# An antibody Fv against an alkaline proteinase inhibitor/Omp19 domain protein

The target is an alkaline proteinase inhibitor/outer membrane lipoprotein Omp19 domain-containing protein, possibly just one domain of it.

Target sequence: MIHNGCTYRTIAWLLVTFMMFFGDLAMASSLKLADPSQLAGKWQATLIANGGSPESQASTVCTLVLHANQTLGEGAECLSAWLGEQTTGWFTEPDGLAITGPEGSKVLFFSQHRDGFYQSTLKSGLIITLQR

The binder is an antibody Fv with a heavy chain (HC) and a light chain (LC), each numbered sequentially.

Starting design: VH: EVQLQESGPSLVKPSQTLSLTCSVTGDSVTSDIWSWIRKFPGNKLEYMGYIDDDGDTFYHPSLKSRISITRDTSKNQYYLQLNSVTTEDTATYYCASKMLDVWGAGTTVTVSS VL: DIVLTQSPATLSVTPGDSVSLSCRASQSILFVLHWYQQKSHESPRLLIKYTKTLVSGIPSRFSGSGSGTDFTLSINSVETEDFGMYFCQQNLRQPQTFGGGTKLEIK

The predicted pose of the binder on its target:
């Protein structure tokens, strides 16, 4: 059960609802939407083959800039080349961020795995990470 | 150990529908992405499409109007359906796992009057 | 579609020779190129994934190299069980595509 501060309500799930009140519980997952200014800046984008052995993994790296106005800067062309689709923007989603194309449609979703680390797994089995 | 086995007719008449079954053992049909590939006379390989762990599909654009890939989780099988076949669909058909690291034995299908 | 062109179409060698098989892509596929062997009356067998990663159980005489558009499969000291067809394959871009194959045969 993950909940935020004193705004927790729920709690709980079906059989754990007997727990609680304002101010705790934790933790039922709460989906959070990050402010774009918190994610803006330089990121290291890495394309990785999911090869099993760390020392035999193939990878390539680009610097990707996320602007606070939700456009992509440096590295947009590199990311476009990896995906085979044009990428021009980004926006926050609960527990992640999405990359968008010229008409605003979502091209790729990154899940947040920890602070400063995002990951997406492609159907091909390749992985893209964003890290700073 | 994952094993794949194709089954279905070896002869289909033009304009009919080709239907093949892949039986999966050693893994669940819902736990991976599963593919169909065919090899034409002359050793040309063509990737036909896949069904993923969510049941979503991808089809080669040249086949998209007449191909269907489906699955049956209770039988642990997935299927290829190819409509309106011609003699150009004569090939050996393989099922395979996502990384194409496990292949079935292949089944040869001839399309002939 | 990304076209993969393999050369030569046929390679005739004596056991013990070392050989290289070429695969060229019509546009960059980065490092996302895989190699398969198919012997007579058998299904394809994955040898190398992602240009150079040798699959478990494949003999170390097989190796891969390249990037972008030009890729090579090398076999050091060919053995009699190595004769058969060799295919390259890319899955960076849909649709996935295969090369036309190289036949490795005994001289």
């Amino acid at each position: 059960m993950i909940h935020n501060g004193c705004t927790y309500r729920t709690i709980a799930w079906l059989l754990v609802t007997f727990m609680m009140f304002f101010g705790d519980l934790a933790m039922a997952s709460s989906l959070k939407l990050a402010d774009p200014s918190q994610l803006a800046g330089k990121w290291q984008a890495t394309l990785i083959a999911n090869g099993g052995s760390p020392e035999s993994q193939a990878s390539t790296v680009c610097t990707l800039v996320l602007h606070a106005n939700q456009t992509l800067g440096e590295g947009a062309e590199c990311l476009s080349a990896w995906l085979g689709e044009q990428t021009t923007g980004w926006f926050t989603e609960p527990d992640g961020l999405a990359i968008t194309g010229p008409e605003g449609s979502k091209v790729l979703f990154f899940s947040q795995h920890r602070d400063g680390f995002y990951q997406s797994t492609l159907k091909s089995g390749l992985i893209i990470t964003l890290q700073r | 150990e994952v094993q794949l086995q194709e089954s279905g007719p070896s002869l289909v008449k033009p304009s009919q529908t080709l239907s093949l079954t892949c039986s999966v053992t050693g893994d669940s049909v819902t736990s991976d992405i599963w593919s169909w590939i065919r090899k034409f006379p002359g050793n040309k390989l063509e990737y036909m499409g896949y069904i993923d762990d969510d049941g979503d599909t991808f089809y080669h654009p040249s086949l998209k109007s007449r191909i269907s890939i489906t699955r049956d989780t209770s039988k642990n099988q997935y299927y290829l359906q190819l409509n309106s076949v011609t003699t150009e669909d004569t090939a050996t058909y393989y099922c395979a796992s996502k990384m194409l690291d496990v292949w079935g034995a292949g089944t040869t299908v001839t399309v002939s009057s | 579609d990304i076209v993969l062109t393999q050369s030569p179409a046929t390679l005739s060698v004596t056991p013990g020779d070392s050989v290289s098989l070429s695969c060229r892509a019509s546009q960059s596929i980065l490092f996302v190129l895989h190699w398969y062997q198919q012997k007579s009356h058998e299904s394809p067998r994955l040898l190398i994934k992602y240009t150079k990663t040798l699959v478990s159980g494949i003999p170390s005489r097989f190796s891969g190299s390249g990037s972008g558009t030009d890729f090579t499969l090398s076999i050091n000291s060919v053995e009699t069980e190595d004769f058969g067809m060799y295919f390259c394959q890319q899955n960076l871009r849909q649709p996935q595509t295969f090369g036309g194959g190289t036949k490795l045969e005994i001289k």

The site on the target spans Leu47 to Ala49 with the following loop, Glu55 to Thr60, the helical Ser80 to Leu83 with Gly84, and Leu122 to Leu126. Residues labelled HC or LC are the binder's; unlabelled ones are the target's. All structures and binding effects here are computed, not measured.

## HC aspartate 52 to tryptophan; LC lysine 49 to arginine and arginine 93 to lysine

Q: Is predicted binding up, down or flat against the starting design?

A: Down. The replacements remove a negative charge from CDR-H2 and exchange basic residues in the framework and CDR-L3. Neither design docks reliably, so contacts cannot explain the drop.

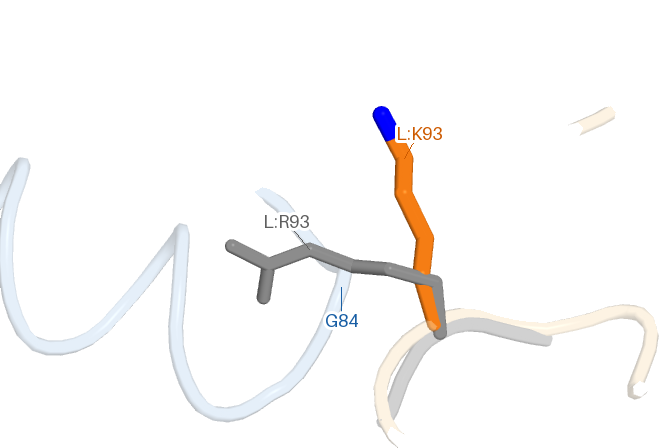
LC arginine 93 to lysine near Gly84, with the old binder overlaid on the new pose (old side chain gray, new orange, target blue). Throughout, dashed lines are the polar contacts of just the one model drawn; the text follows the consensus of the predictions, so the two can differ.

## HC aspartate 52 to asparagine; LC phenylalanine 31 to asparagine

Q: Would this variant be expected to bind less well than the starting design?

A: Yes, less well. CDR-H2 loses a charge and CDR-L1 an aromatic ring, but the placement remains too uncertain to say which matters.

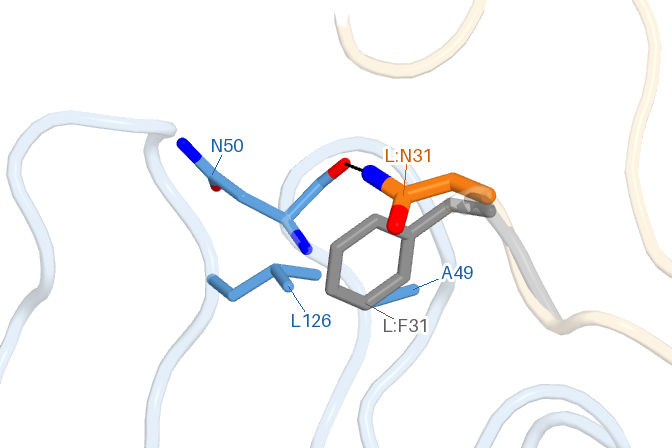
LC phenylalanine 31 to asparagine near Ala49, Asn50 and Leu126, with the old binder overlaid on the new pose.

## LC leucine 30 to isoleucine

Q: How does this replacement look for predicted binding?

A: Promising: binding improves. A well-defined pose emerges, with LC Ile30 in CDR-L1 resting against Leu47 and Trp82. Isoleucine is as hydrophobic as leucine but branches nearer the backbone, which may fit this nonpolar patch better. The replacement is carried forward.

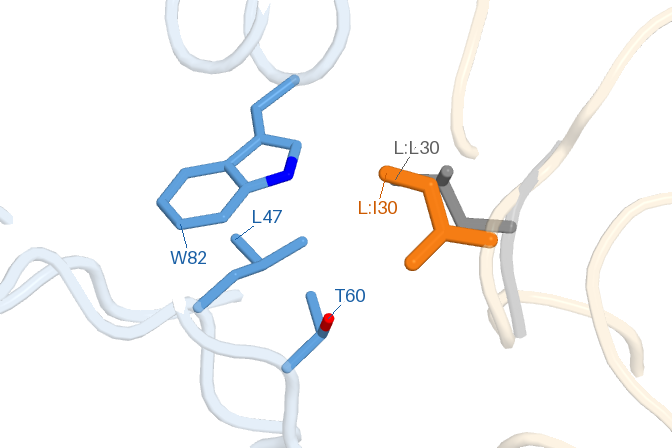
LC leucine 30 to isoleucine, beside Leu47, Thr60 and Trp82.

## LC arginine 93 to isoleucine

Q: What is the net effect on computed binding, relative to the best design so far?

A: A large net loss. From CDR-L3, LC Arg93 hydrogen-bonds to the backbone of Ala81 and Trp82 and lies against Gly84. With isoleucine, no reliable pose remains. Arginine probably reaches carbonyls exposed at the helix end, to which a hydrocarbon side chain cannot donate hydrogen bonds.

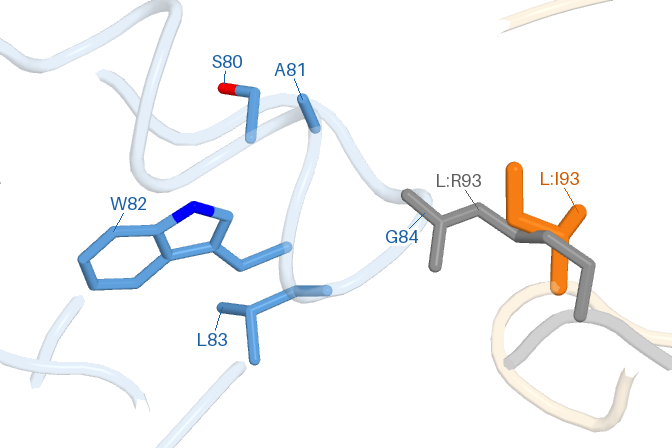
LC arginine 93 to isoleucine, with Ser80 to Gly84.

## HC methionine 99 to tyrosine; LC leucine 92 to phenylalanine and glutamine 96 to methionine

Q: Is this variant predicted to outperform the best design so far?

A: No, it underperforms badly. Beforehand, HC Met99 in CDR-H3 grazes Ser124; in CDR-L3, LC Leu92 brushes Trp82 and Leu126, while LC Gln96 has no lasting target contact. Afterwards the Fv cannot be placed with confidence. Two new rings might crowd the loops, but no single replacement can be blamed.

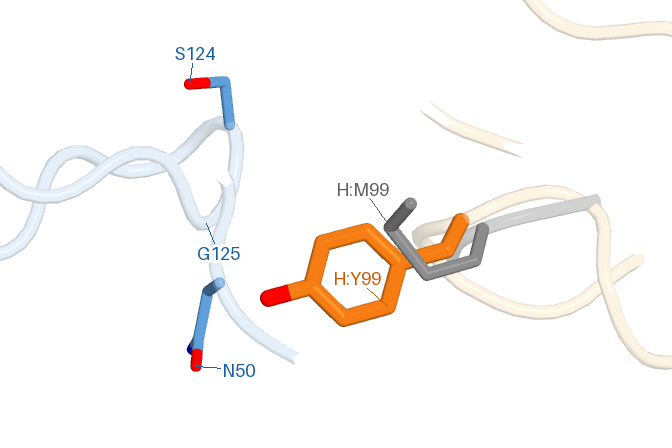
HC methionine 99 to tyrosine, near Asn50, Ser124 and Gly125.

## HC lysine 98 to aspartate; LC threonine 53 to glutamine and leucine 54 to asparagine

Q: Does predicted binding go up, go down or stay flat?

A: Up. In CDR-L2, LC Thr53 hydrogen-bonds to the Ser56 backbone, whereas the longer LC Gln53 leans on Gln57. LC position 54 has no stable target contact either way. In CDR-H3, HC Lys98 skims Lys123 and HC Asp98 makes no lasting contact, though the charge reversal may relieve repulsion between the lysines. All three replacements are kept, their separate contributions unknown.

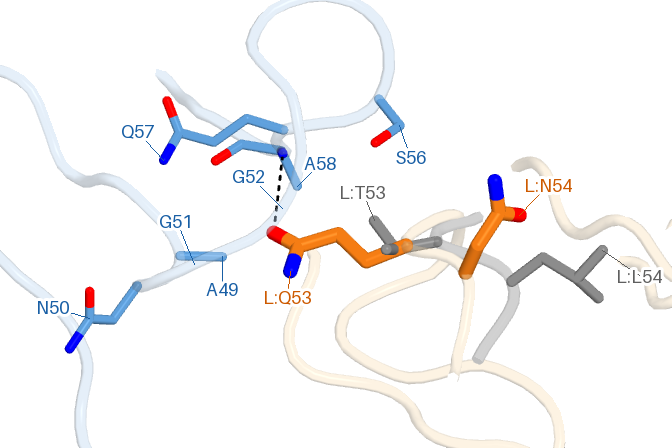
LC threonine 53 to glutamine and leucine 54 to asparagine, near Ala49 to Gly52 and Ser56 to Ala58.

## HC isoleucine 33 to glutamine and aspartate 52 to serine; LC arginine 93 to lysine

Q: Would this variant be expected to bind less well than the best design so far?

A: Yes, far less well. Lys123 loses its salt bridge with HC Asp52 and its light contact with HC Ile33 in CDR-H1. LC Lys93 keeps arginine's charge but only grazes Gly84, without the hydrogen bond to the Ala81 backbone. LC Val32 also leaves Leu126, and LC Gln53 leaves Gln57. Weakening two polar anchors at once probably explains the size of the loss.

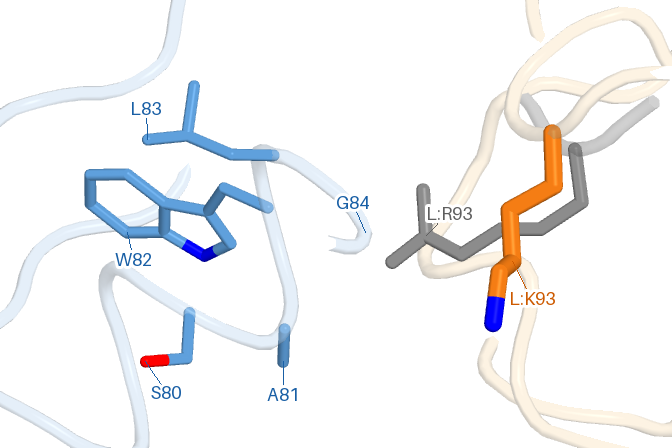
LC arginine 93 to lysine, with Ser80 to Gly84.

## LC glutamine 53 to valine

Q: How does this replacement look for modelled binding?

A: Very poor; binding deteriorates sharply. LC Val53 sits against Ser56 instead of Gln57, the pose shifts, and LC Phe31 loses its packing with Ile48 and Leu126. A short nonpolar side chain seems ill suited to this polar stretch, and the disturbance extends to another loop.

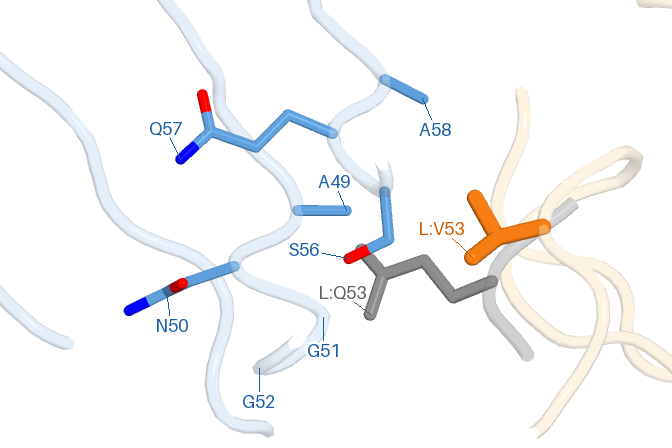
LC glutamine 53 to valine, near Ala49 to Gly52 and Ser56 to Ala58.

## HC isoleucine 33 to tyrosine; LC phenylalanine 31 to isoleucine and arginine 93 to tyrosine

Q: What net effect on binding is predicted for this variant?

A: A large net loss, with no dependable pose left. LC Phe31 normally nestles among Leu47, Ile48, Ala49, Ala58, Ser59, Thr60 and Leu126, a surface that isoleucine probably cannot cover. The hold of LC Arg93 on Ala81 and Gly84 goes too, as does the glancing contact of HC Ile33 with Lys123. The causes cannot be separated.

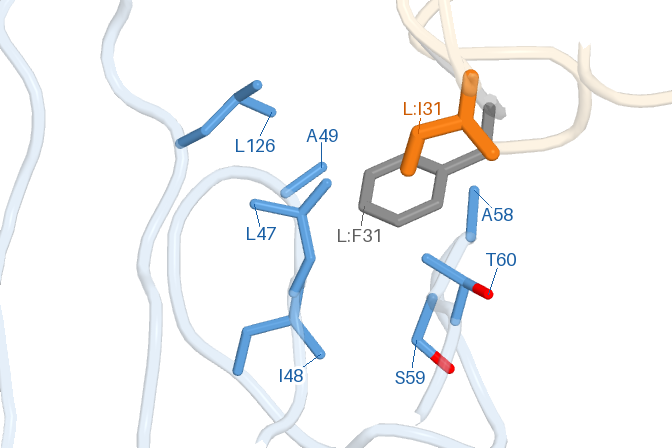
LC phenylalanine 31 to isoleucine, among Leu47 to Ala49, Ala58 to Thr60 and Leu126.

## LC leucine 92 to methionine

Q: Is this variant predicted to outperform the best design so far?

A: No, they perform alike. LC Met92 packs against Trp82, where leucine only brushes Trp82 and Leu126. Either flexible hydrophobic side chain seems acceptable, and leucine stays.

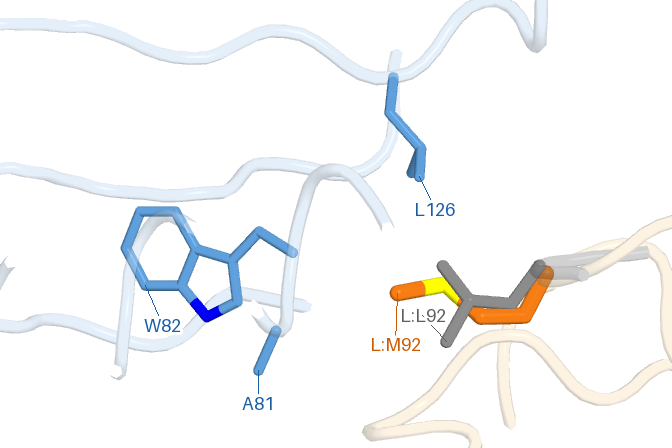
LC leucine 92 to methionine, near Ala81, Trp82 and Leu126.

## HC methionine 99 to tyrosine; LC valine 32 to alanine

Q: Is computed binding up, down or flat after these replacements?

A: Up. HC Tyr99 lies against Ser124 and Gly125, where methionine only grazes Ser124. In CDR-L1, LC Ala32 keeps just a trace of valine's contact with Leu126. LC Asn91 gains packing and a backbone hydrogen bond with Ser124, while LC Ile30 leaves Thr60 and LC Gln53 leaves Gln57.

The smaller alanine may let the Ser124 loop settle against the ring. The same tyrosine appears in an earlier losing variant, so its value may depend on its neighbours. Both replacements are carried forward.

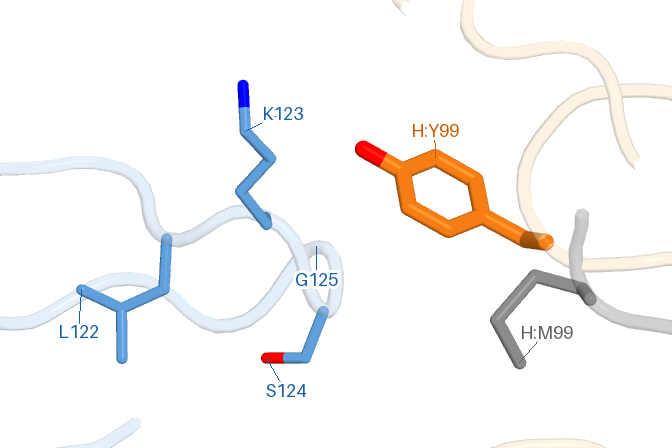
HC methionine 99 to tyrosine, beside Leu122 to Gly125.

## LC asparagine 91 to leucine and leucine 92 to phenylalanine

Q: Would this variant be expected to bind less well than the best design so far?

A: Yes, less well. In CDR-L3, LC Leu91 still lies against Ser124 but loses asparagine's hydrogen bond to its backbone. LC Phe92 meets Trp82 more fully than leucine does, apparently without making up for that bond.

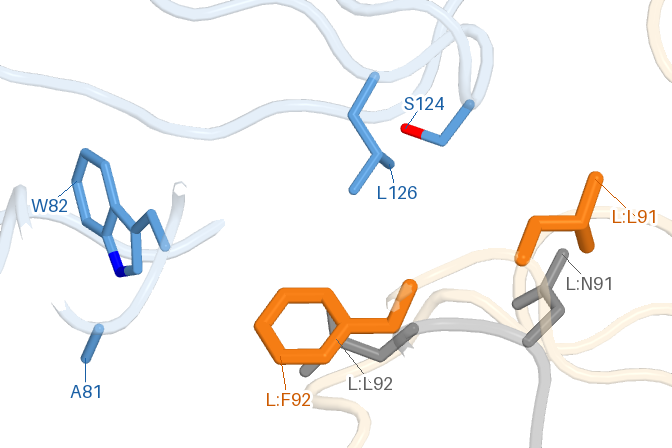
LC asparagine 91 to leucine and leucine 92 to phenylalanine, near Ala81, Trp82, Ser124 and Leu126.

## LC asparagine 91 to leucine and glutamine 96 to methionine

Q: How does this pair look for predicted binding?

A: Poor; binding deteriorates. LC Leu91 again keeps the packing but loses the hydrogen bond, and LC Met96 adds only a faint contact with Ser124. The shared loss points to LC Asn91, although it is never replaced alone.

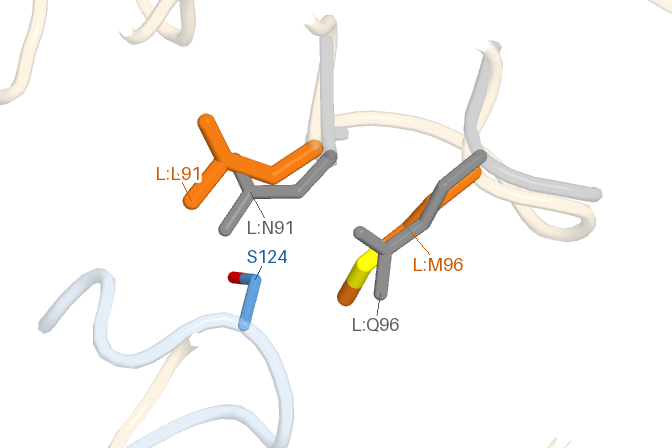
LC asparagine 91 to leucine and glutamine 96 to methionine, beside Ser124.

## HC aspartate 52 to serine; LC tyrosine 50 to tryptophan

Q: What is the net effect on modelled binding?

A: A net loss. HC Ser52 merely brushes Lys123, with no salt bridge. In CDR-L2, LC Trp50 retains tyrosine's packing with Ala49 and Leu126 and trades Gly125 for Ser124, but loses the hydrogen bond to the Ser124 backbone. LC Asn91 also stops packing against Ser124. Either lost polar interaction could be responsible.

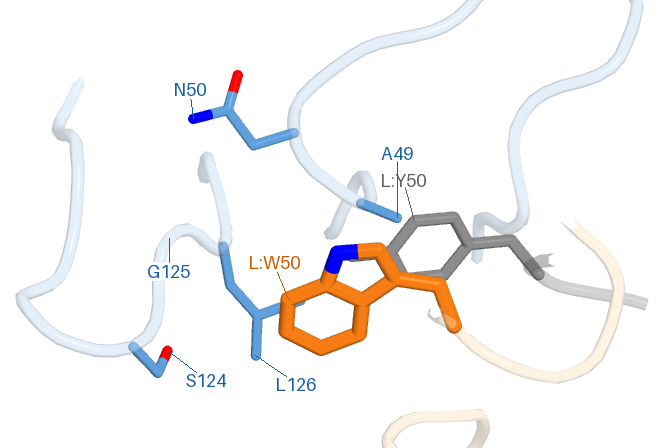
LC tyrosine 50 to tryptophan, near Ala49, Asn50 and Ser124 to Leu126.

## LC asparagine 91 to leucine, leucine 92 to phenylalanine and glutamine 96 to methionine

Q: Is this variant predicted to outperform the best design so far?

A: No, it underperforms by a wide margin. LC Leu91 loses the hydrogen bond and now only skims Ser124. LC Phe92 rests against Trp82, and LC Met96, like the glutamine, finds no lasting target contact. A more hydrophobic CDR-L3 seems a poor match for the polar Ser124 loop.

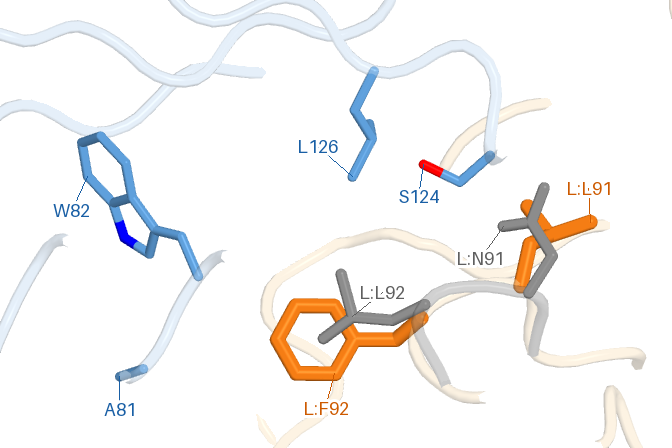
LC asparagine 91 to leucine and leucine 92 to phenylalanine, with Ala81, Trp82, Ser124 and Leu126.

## The best design and what the target wants

The best design carries HC Asp98 and Tyr99 with LC Ile30, Ala32, Gln53 and Asn54. It is predicted to bind far better than the starting design, through a confidently modelled interface.

Final design: VH: EVQLQESGPSLVKPSQTLSLTCSVTGDSVTSDIWSWIRKFPGNKLEYMGYIDDDGDTFYHPSLKSRISITRDTSKNQYYLQLNSVTTEDTATYYCASDYLDVWGAGTTVTVSS VL: DIVLTQSPATLSVTPGDSVSLSCRASQSIIFALHWYQQKSHESPRLLIKYTKQNVSGIPSRFSGSGSGTDFTLSINSVETEDFGMYFCQQNLRQPQTFGGGTKLEIK

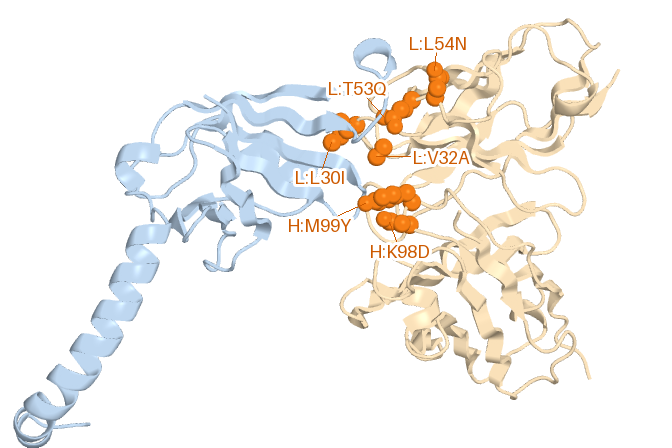
The final complex, with the target pale blue, the binder pale orange and side chains that differ from the start as orange spheres.

The predictions favor a hydrophobic centre, with LC Ile30 against Leu47 and Trp82 and the LC Phe31 ring across the neighbouring strands. Around it, they favor side chains that hydrogen-bond to target backbone: LC Arg93 to Ala81 and Trp82, LC Tyr50 and LC Asn91 to Ser124, and LC Gln53 to Gly51 in the final model. Nearby, LC Lys52 lies against Ser56 and Ala58.

Lys123 appears to want the negative charge of HC Asp52, flanked by HC Ile33 and HC Tyr50. Against the Ser124 loop, the predictions favor aromatic HC Tyr99 paired with small LC Ala32. LC position 92 tolerates leucine or methionine.

Above all, the predictions argue against trading a polar anchor for a hydrophobic side chain. The evidence is clearest for isoleucine at LC 93 and valine at LC 53, while variants that lose LC Asn91, LC Tyr50, LC Phe31 or HC Asp52 fare worse too, always alongside other replacements.